Engineer: The target is a bacterial Pleckstrin homology domain-containing protein from Actinomycetota: MATLAVEGDELHLQLSTWEKIGAFHSDIRVPTDSVAAVDVATVPRSTVRGMRSPGTGLPGVVALGTWRYRGGPDFIAVYRNRPSVVVTLRNQPFTRLIVSVDDPDAVAAEIRRAIPSAAA

The starting minibinder is: DKKNEKEAKRLMKKFLDFVKRATKDVDTKSKKAVNALLDRIKGDPEYIQIMKSFSDFFEKVEKEEQ

Co-folded model of the target and the binder:
């Protein structure tokens, strides 16, 4: 499962090797000052819509890759029965990162603490 | 359902077997090596077929849930 962590002045989405192959994408690093908003989605399947290109998934189990939806593209790494963190970005290749994590409230709080005061 | 679950398991096994073969001689801790691997597999007919199989299966299951 992917991890989402603040490392210095960057937000790092770390993918396992099989996730990279399935998503056809490497790890994603974005500046913390590119983060516009952070939310927690308790029903992550409802946040994953649109046309997958490229990526892989098992419907109702996992969605992994780039999703081209209204306002996209989004990068998705979502697993069934796991809440996700939704990170909205500005001036980045992806509009949103939607990532299932073990402790979404803790992850969201970490990211919010790293957002520059302009996000307040 | 059980039929879709069996197909999903089959596709995942096929995918993971491909991953095992594709990463056999790759330092998966190296960002450069993994990026080179991704560039290499994007034109691999087996990889393309597997990704298409997932796409077709995903689309089929979504329509059945309608």
């Amino acid at each position: 499962m992917a991890t989402l962590a603040v490392e210095g002045d960057e937000l790092h989405l770390q993918l396992s090797t099989w996730e990279k192959i399935g998503a056809f994408h490497s790890d994603i690093r974005v500046p913390t000052d590119s983060v516009a908003a952070v939310d927690v989605a308790t029903v992550p399947r409802s946040t994953v819509r649109g046309m997958r290109s490229p990526g892989t998934g098992l419907p109702g189990v996992v969605a992994l890759g780039t999703w081209r939806y209204r306002g996209g593209p989004d990068f998705i790494a979502v697993y069934r029965n796991r809440p996700s963190v939704v990170v909205t970005l500005r001036n980045q290749p992806f509009t949103r990162l939607i990532v299932s994590v073990d402790d979404p409230d803790a992850v969201a709080a970490e990211i919010r603490r790293a957002i520059p005061s302009a996000a307040a | 359902d059980k039929k879709n679950e069996k197909e999903a398991k089959r596709l995942m096994k096929k995918f993971l077997d491909f991953v095992k073969r594709a990463t056999k001689d790759v330092d998966t801790k190296s960002k450069k090596a993994v990026n080179a691997l991704l560039d290499r597999i994007k034109g691999d007919p087996e990889y393309i077929q597997i990704m298409k199989s997932f796409s077709d299966f995903f689309e089929k299951v979504e329509k059945e849930e309608q």

Analyst: All structures and effects on binding here are model predictions, with nothing measured in an assay.

Engineer: The first candidate is Pro45Lys, in the binder's helix 3, where the proline has no steady target contact. Would it hold the target more firmly?

Analyst: No, about as firmly as before in the prediction, so the start remains the parent sequence. The lysine finds no partner either.

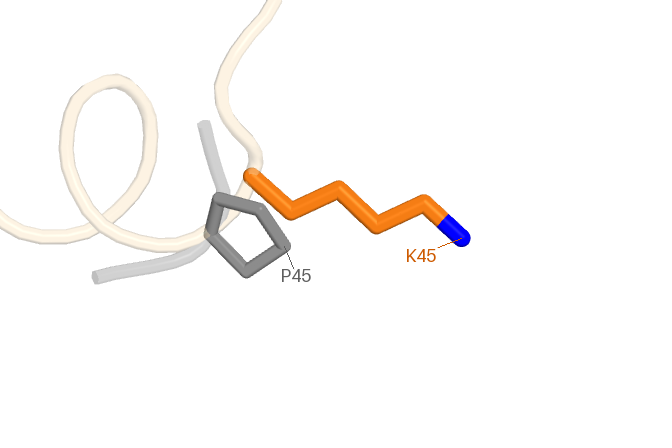
Pro45Lys, with no target residue close enough to draw; close-ups show old side chains gray, new ones orange and target residues blue. Only one of the repeated predictions is pictured each time, with dashes for its possible hydrogen bonds; a bond that most other predictions lack is treated as absent in the text.

Engineer: Next come Thr28Glu, Leu37Trp, Phe54Asp and Phe58Asn together. On the target, Thr28 touches Thr17, Leu37 grazes Ile21, Phe54 meets Thr56, and Phe58 covers Gly57, Leu58, Pro59 and Trp67. What is the expected effect?

Analyst: They are expected to diminish binding and are dropped. No reliable docking emerges. Losing two aromatic rings may strip away nonpolar packing, but no mutation is isolated.

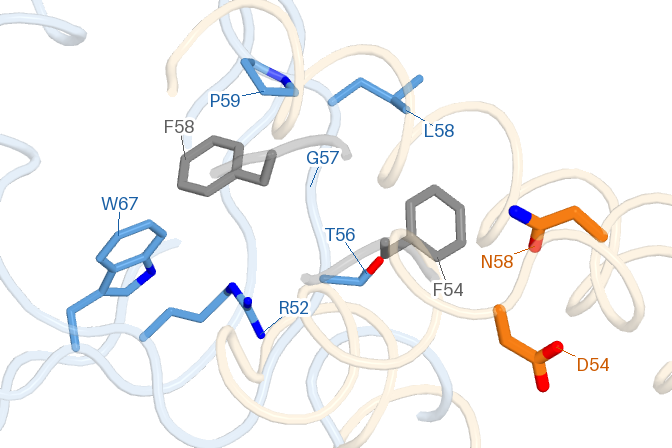
Phe58Asn and Phe54Asp laid onto the earlier pose, by target Arg52, Thr56 to Pro59, and Trp67.

Engineer: Is Lys3Glu, at a helix 1 position with no lasting contact, predicted to strengthen or weaken binding?

Analyst: Neither, so the parent sequence stands. The glutamate also stays clear of the target.

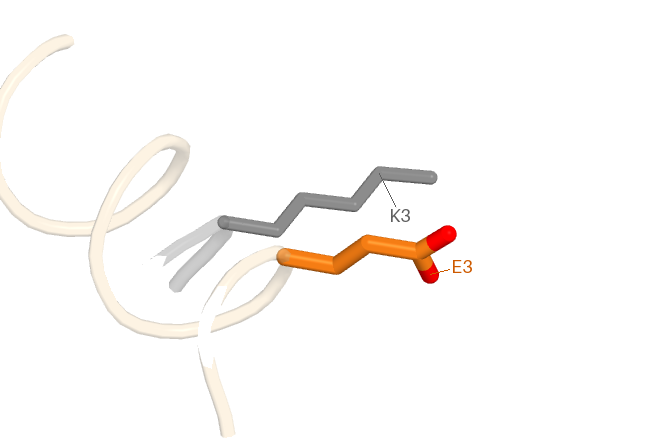
Lys3Glu, with no target residue nearby.

Engineer: Asp1 is free of the target, while Phe54 in helix 3 rests on target Thr56. Does Asp1Ser with Phe54Met favour binding or disfavour it?

Analyst: The prediction favours it, and this becomes the parent sequence. Met54 lies against target Leu58, and binder Met51 gains target Gly22. Flexible methionine may fit better, though Ser1, which touches nothing, could contribute.

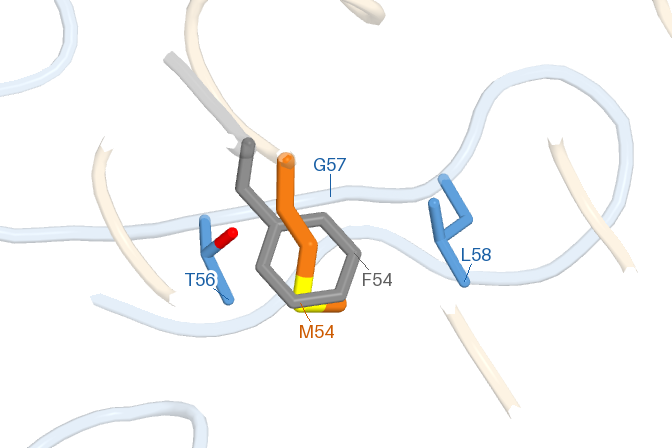
Phe54Met beside target Thr56, Gly57 and Leu58.

Engineer: Binder Phe58 now contacts target Arg52, Gly57, Leu58 and Pro59. Would you expect Phe58Leu to help engagement?

Analyst: No, it is predicted to hinder it and is discarded. Leucine keeps only target Arg52 and Pro59, probably giving up surface without adding anything to compensate.

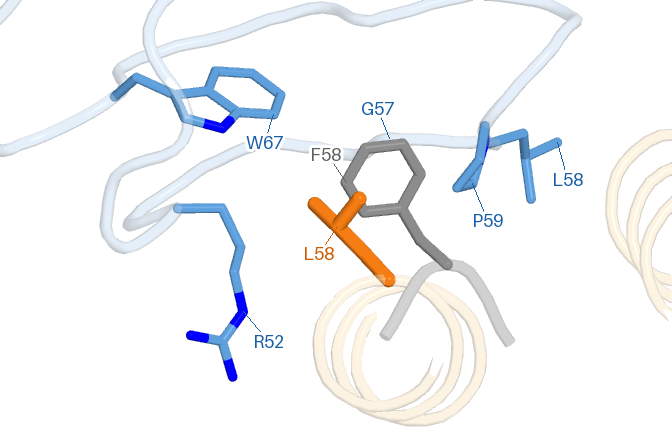
Phe58Leu by target Arg52, Gly57, Leu58, Pro59 and Trp67.

Engineer: Ile41, in helix 2, sits against target Ile21. What happens with Ile41Leu?

Analyst: Predicted binding increases, and the mutation is kept. The partner is unchanged, so contacts don't explain it; leucine's greater preference for helices might.

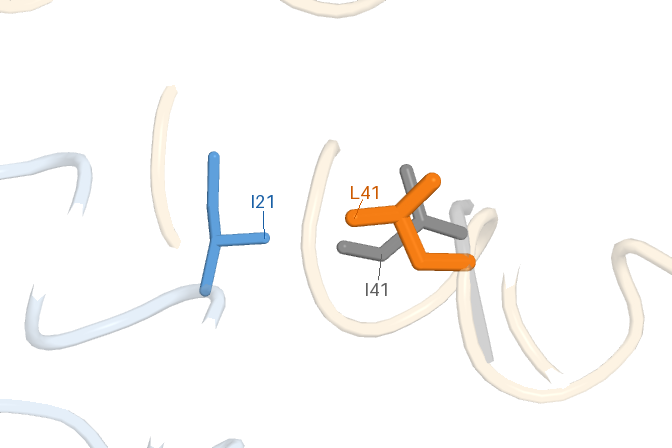
Ile41Leu against target Ile21.

Engineer: In this parent sequence, Phe58 touches target Arg52, Pro59 and Trp67. Would Phe58Glu give a firmer hold?

Analyst: Yes, a firmer one is predicted, and it carries forward. Glu58 forms a salt bridge with target Arg52 and lies against Gly57 and Pro59. Charge pairing probably supplies what leucine could not. Elsewhere, binder Met12 gains target Trp18, while binder Tyr47 and Met51 lose target Phe24 and Gly22, respectively.

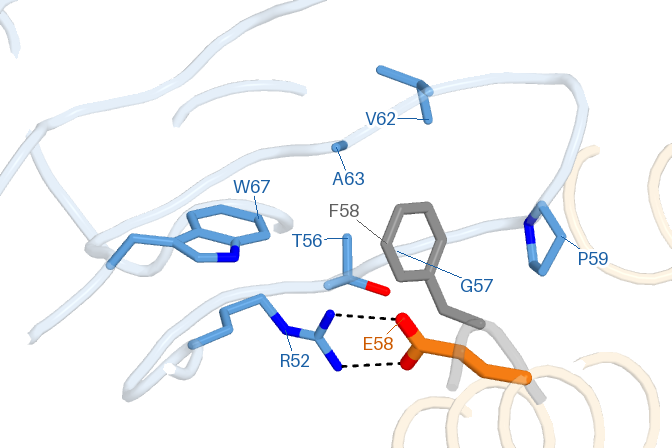
Phe58Glu among target residues including Arg52, Gly57, Pro59 and Trp67.

Engineer: Lys31 in helix 2 has no steady contact now, though it lay near target Arg29 in the starting design. What should Lys31Glu do?

Analyst: It is expected to enhance binding and joins the parent sequence. Glu31 only brushes that arginine, but replacing a like charge with an opposite one plausibly helps even at a distance.

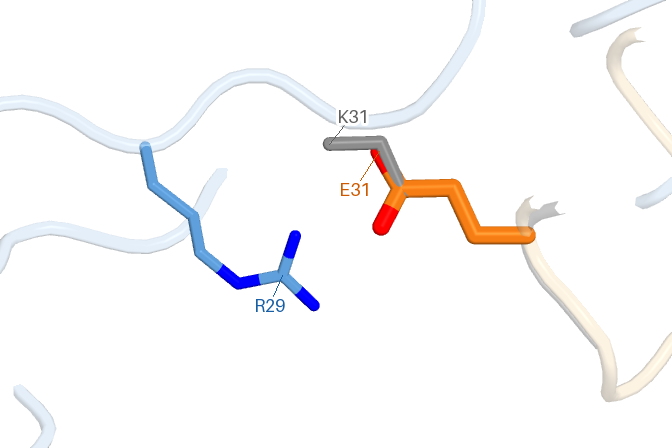
Lys31Glu near target Arg29.

Engineer: Does Lys14Arg strengthen or weaken binding? That helix 1 lysine has no regular partner.

Analyst: Neither; predicted binding stays about the same, and it is set aside. Arginine keeps the charge and also goes unpartnered.

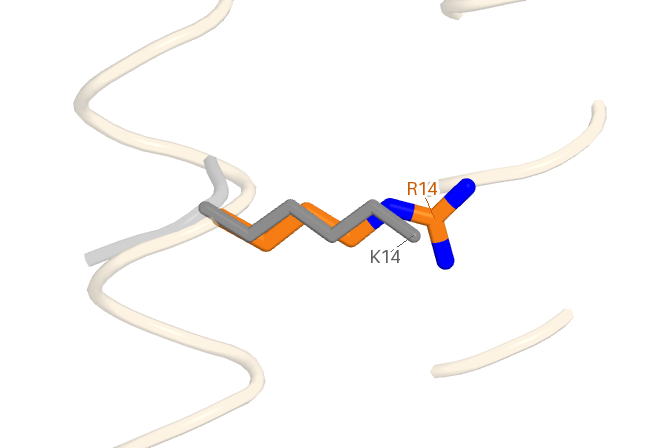
Lys14Arg, with no target residue in range.

Engineer: The binder's Lys20, also in helix 1, makes no stable contact. Is Lys20Glu favourable?

Analyst: It appears neutral in the model and is not kept. Unlike position 31, this site has no evident target charge to respond to.

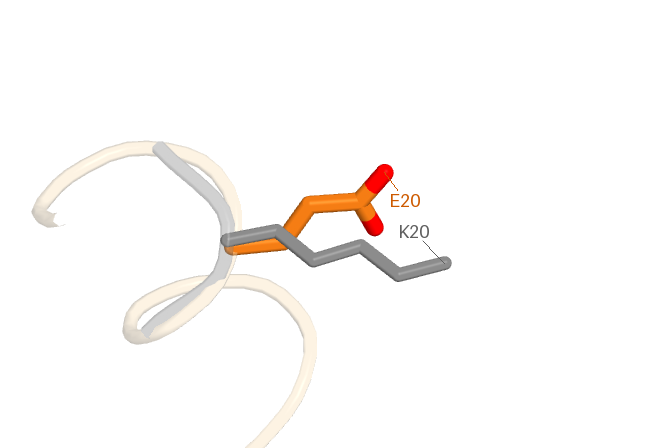
Lys20Glu, with no target residue close by.

Engineer: Would you expect Lys3Glu with Lys6Arg to help? Neither lysine engages the target.

Analyst: No, predicted engagement seems unaffected, so the parent sequence stays. Both replacements remain off the interface.

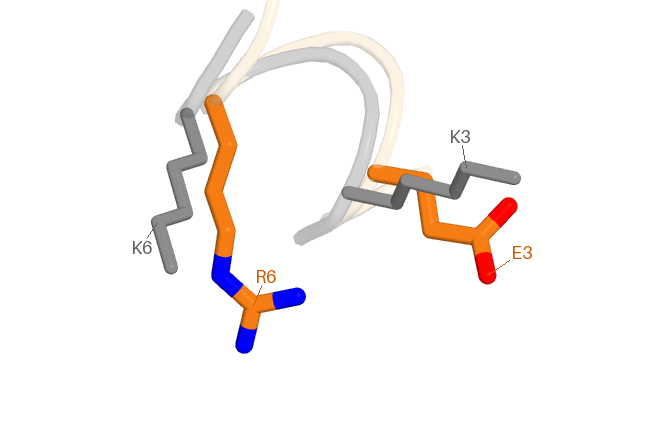
Lys3Glu and Lys6Arg, with no target residue near enough to show.

Engineer: What happens with Lys6Arg, Leu11Tyr, Asp39Leu and Glu59Ala together? Only Leu11, in helix 1, has a steady contact, with target Leu58.

Analyst: Computed binding increases, and all four are retained. Tyr11 keeps that contact, the others make none, and binder Leu38 picks up target Lys20. A ring may cover target Leu58 better, or the helices may be steadier, but the credit cannot be assigned.

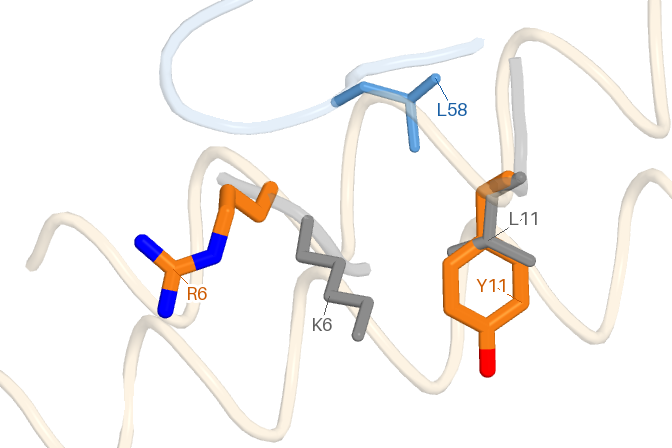
Leu11Tyr and Lys6Arg, with target Leu58.

Engineer: Would combining Lys14Arg and Pro45Lys, both at positions without target partners, tighten the hold?

Analyst: No, the modelled hold is about the same, as with each alone, and neither is adopted. They still make no contact, though binder Leu38 trades target Lys20 for His25 and binder Met51 reaches target Thr56.

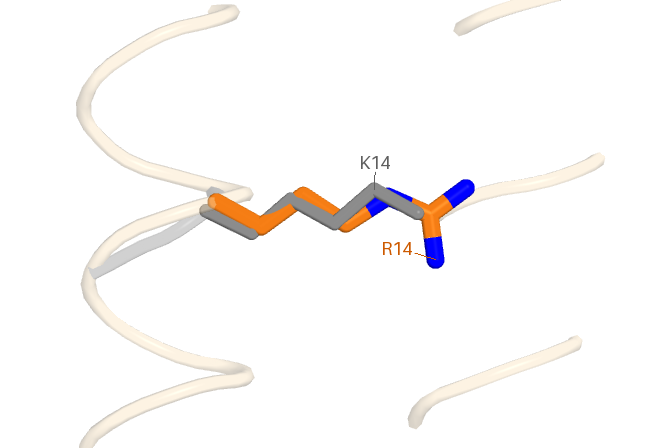
Lys14Arg, with no target residue within reach.

Engineer: Consider Val19Trp, Thr23Ile, Thr28Ser and Val61Leu. On the target, Val19 contacts Trp18 and Ile21, Thr23 skims Thr17 and Ile21, Thr28 meets Thr17, and Val61 meets Pro59. What is the expected effect?

Analyst: Binding is expected to diminish greatly, so the candidate is rejected. Its placement becomes uncertain. Tryptophan may crowd the target's helix, although any of the four could be responsible.

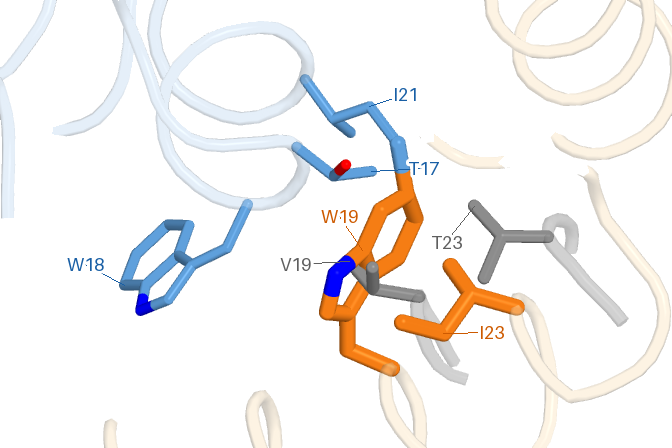
Val19Trp and Thr23Ile by target Thr17, Trp18 and Ile21.

Engineer: Leu38 in helix 2 nestles against target Lys20, Ile21 and Phe24. Is Leu38Glu predicted to strengthen or weaken binding?

Analyst: It is predicted to weaken it sharply and is dropped. The model finds no dependable arrangement. Despite the target's nearby lysine, this spot probably needs a nonpolar side chain, since burying a charge against isoleucine and phenylalanine is costly.

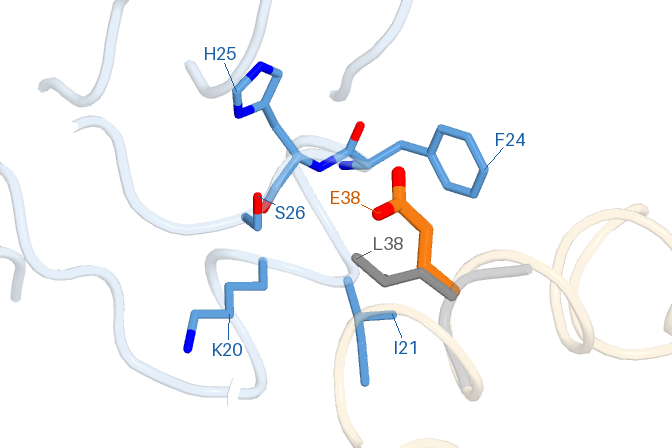
Leu38Glu laid onto the earlier pose, by target Lys20, Ile21, Phe24, His25 and Ser26.

Engineer: Glu58 pairs with target Arg52 and touches Gly57 and Pro59. Does the reversal Glu58Phe favour binding?

Analyst: The prediction disfavours it, so glutamate stays. The ring touches those residues plus target Leu58, but the salt bridge goes, as does binder Met12's contact with target Trp18. Charge pairing seems to outweigh extra packing here.

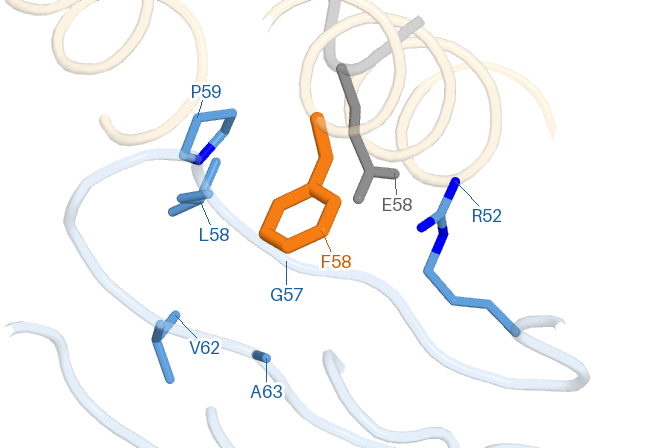
Glu58Phe near target residues including Arg52, Gly57, Leu58 and Pro59.

Engineer: Tyr11 leans on target Leu58. Would you expect Tyr11Phe to help?

Analyst: No, engagement looks unchanged in the model, and tyrosine remains. Phenylalanine makes the same contact, suggesting the hydroxyl adds little.

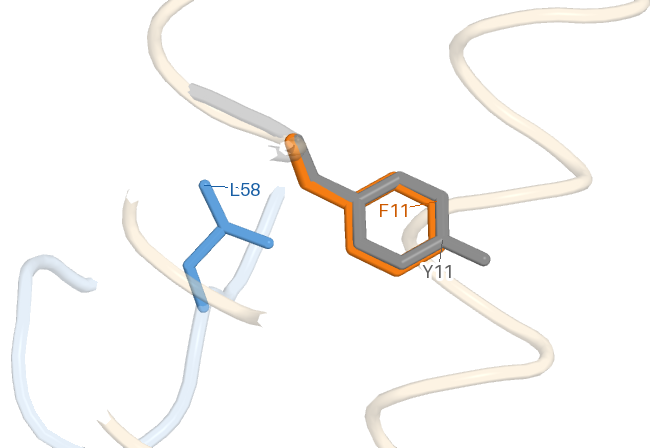
Tyr11Phe beside target Leu58.

Engineer: What happens with Phe15Arg, Lys42Arg, Glu58Asp and Val61Tyr? On the target, Phe15 covers Trp18, Ile21 and Gly22, Lys42 touches Phe24, Glu58 pairs with Arg52, and Val61 meets Pro59.

Analyst: Predicted binding decreases steeply, and none is kept. No trustworthy complex results. Arginine at 15 would put charge in a nonpolar patch, and the shorter aspartate might miss target Arg52, but these effects aren't separated.

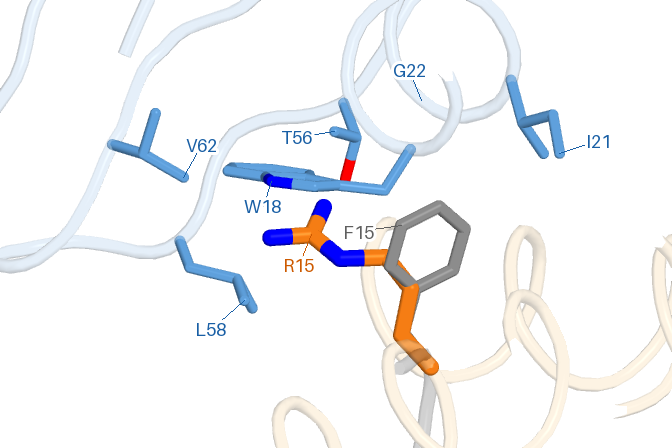
Phe15Arg laid onto the earlier pose, among target residues including Trp18, Ile21 and Gly22.

Engineer: Take Tyr11Leu, Met12Gln, Thr23Leu and Met54Phe. Tyr11, Met12 and Met54 all contact target Leu58, Met12 also reaches target Trp18, and Thr23 grazes target Thr17 and Ile21. Would the binder hold more firmly?

Analyst: No, far less firmly by prediction, so the parent sequence stands. The binding position is unresolved. Earlier designs docked with Leu11 and Phe54, which casts suspicion on polar Gln12 or bulkier Leu23, without isolating either.

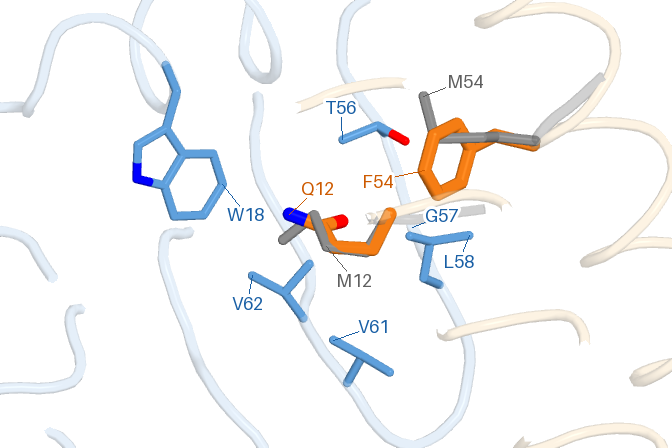
Met12Gln and Met54Phe laid onto the earlier pose, by target residues including Trp18, Thr56 and Leu58.

Engineer: Which design is best overall?

Analyst: The current parent sequence, predicted to bind far better than the start, with a confidently modelled interface: SKKNEREAKRYMKKFLDFVKRATKDVDTKSEKAVNALLLRLKGDPEYIQIMKSMSDFEAKVEKEEQ

It carries Asp1Ser, Lys6Arg, Leu11Tyr, Lys31Glu, Asp39Leu, Ile41Leu, Phe54Met, Phe58Glu and Glu59Ala.

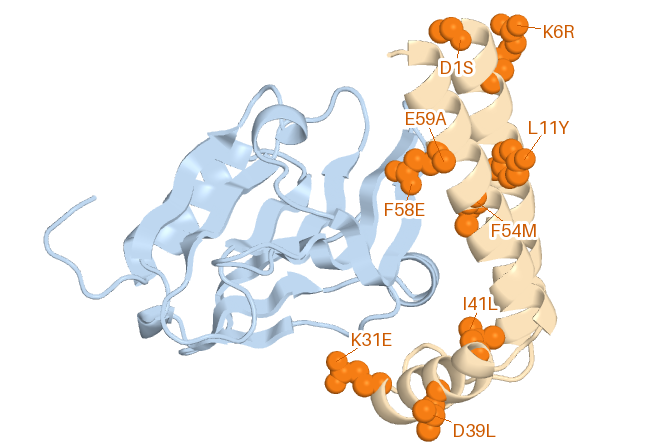
The final complex, target pale blue and binder pale orange, with side chains that differ from the start as orange spheres.

Engineer: What does this target want from a binder?

Analyst: The predictions favour nonpolar cover for two patches. Around target Trp18, Ile21 and Phe24, the binder uses Phe15, Leu16, Val19, Leu38, Leu41 and Tyr47, which also hydrogen-bonds to the backbone of target Ile21. Target Leu58 takes binder Met12, Met54 and either tyrosine or phenylalanine at 11, while target Pro59 takes binder Phe57 and Val61.

They also favour acidic partners for the target's arginines. In the final model, binder Glu58, Glu31 and Glu5 form salt bridges with target Arg52, Arg29 and Arg80, respectively, though Glu5 is never varied.

The clearest things to avoid are an acid at binder position 38 and leucine or phenylalanine in place of Glu58. Polar residues at 12 or 15 and extra bulk at 19, 23 or 61 look risky, but that evidence comes only from combined mutations. Changes at binder positions 3, 14, 20 and 45, away from the interface, make little predicted difference.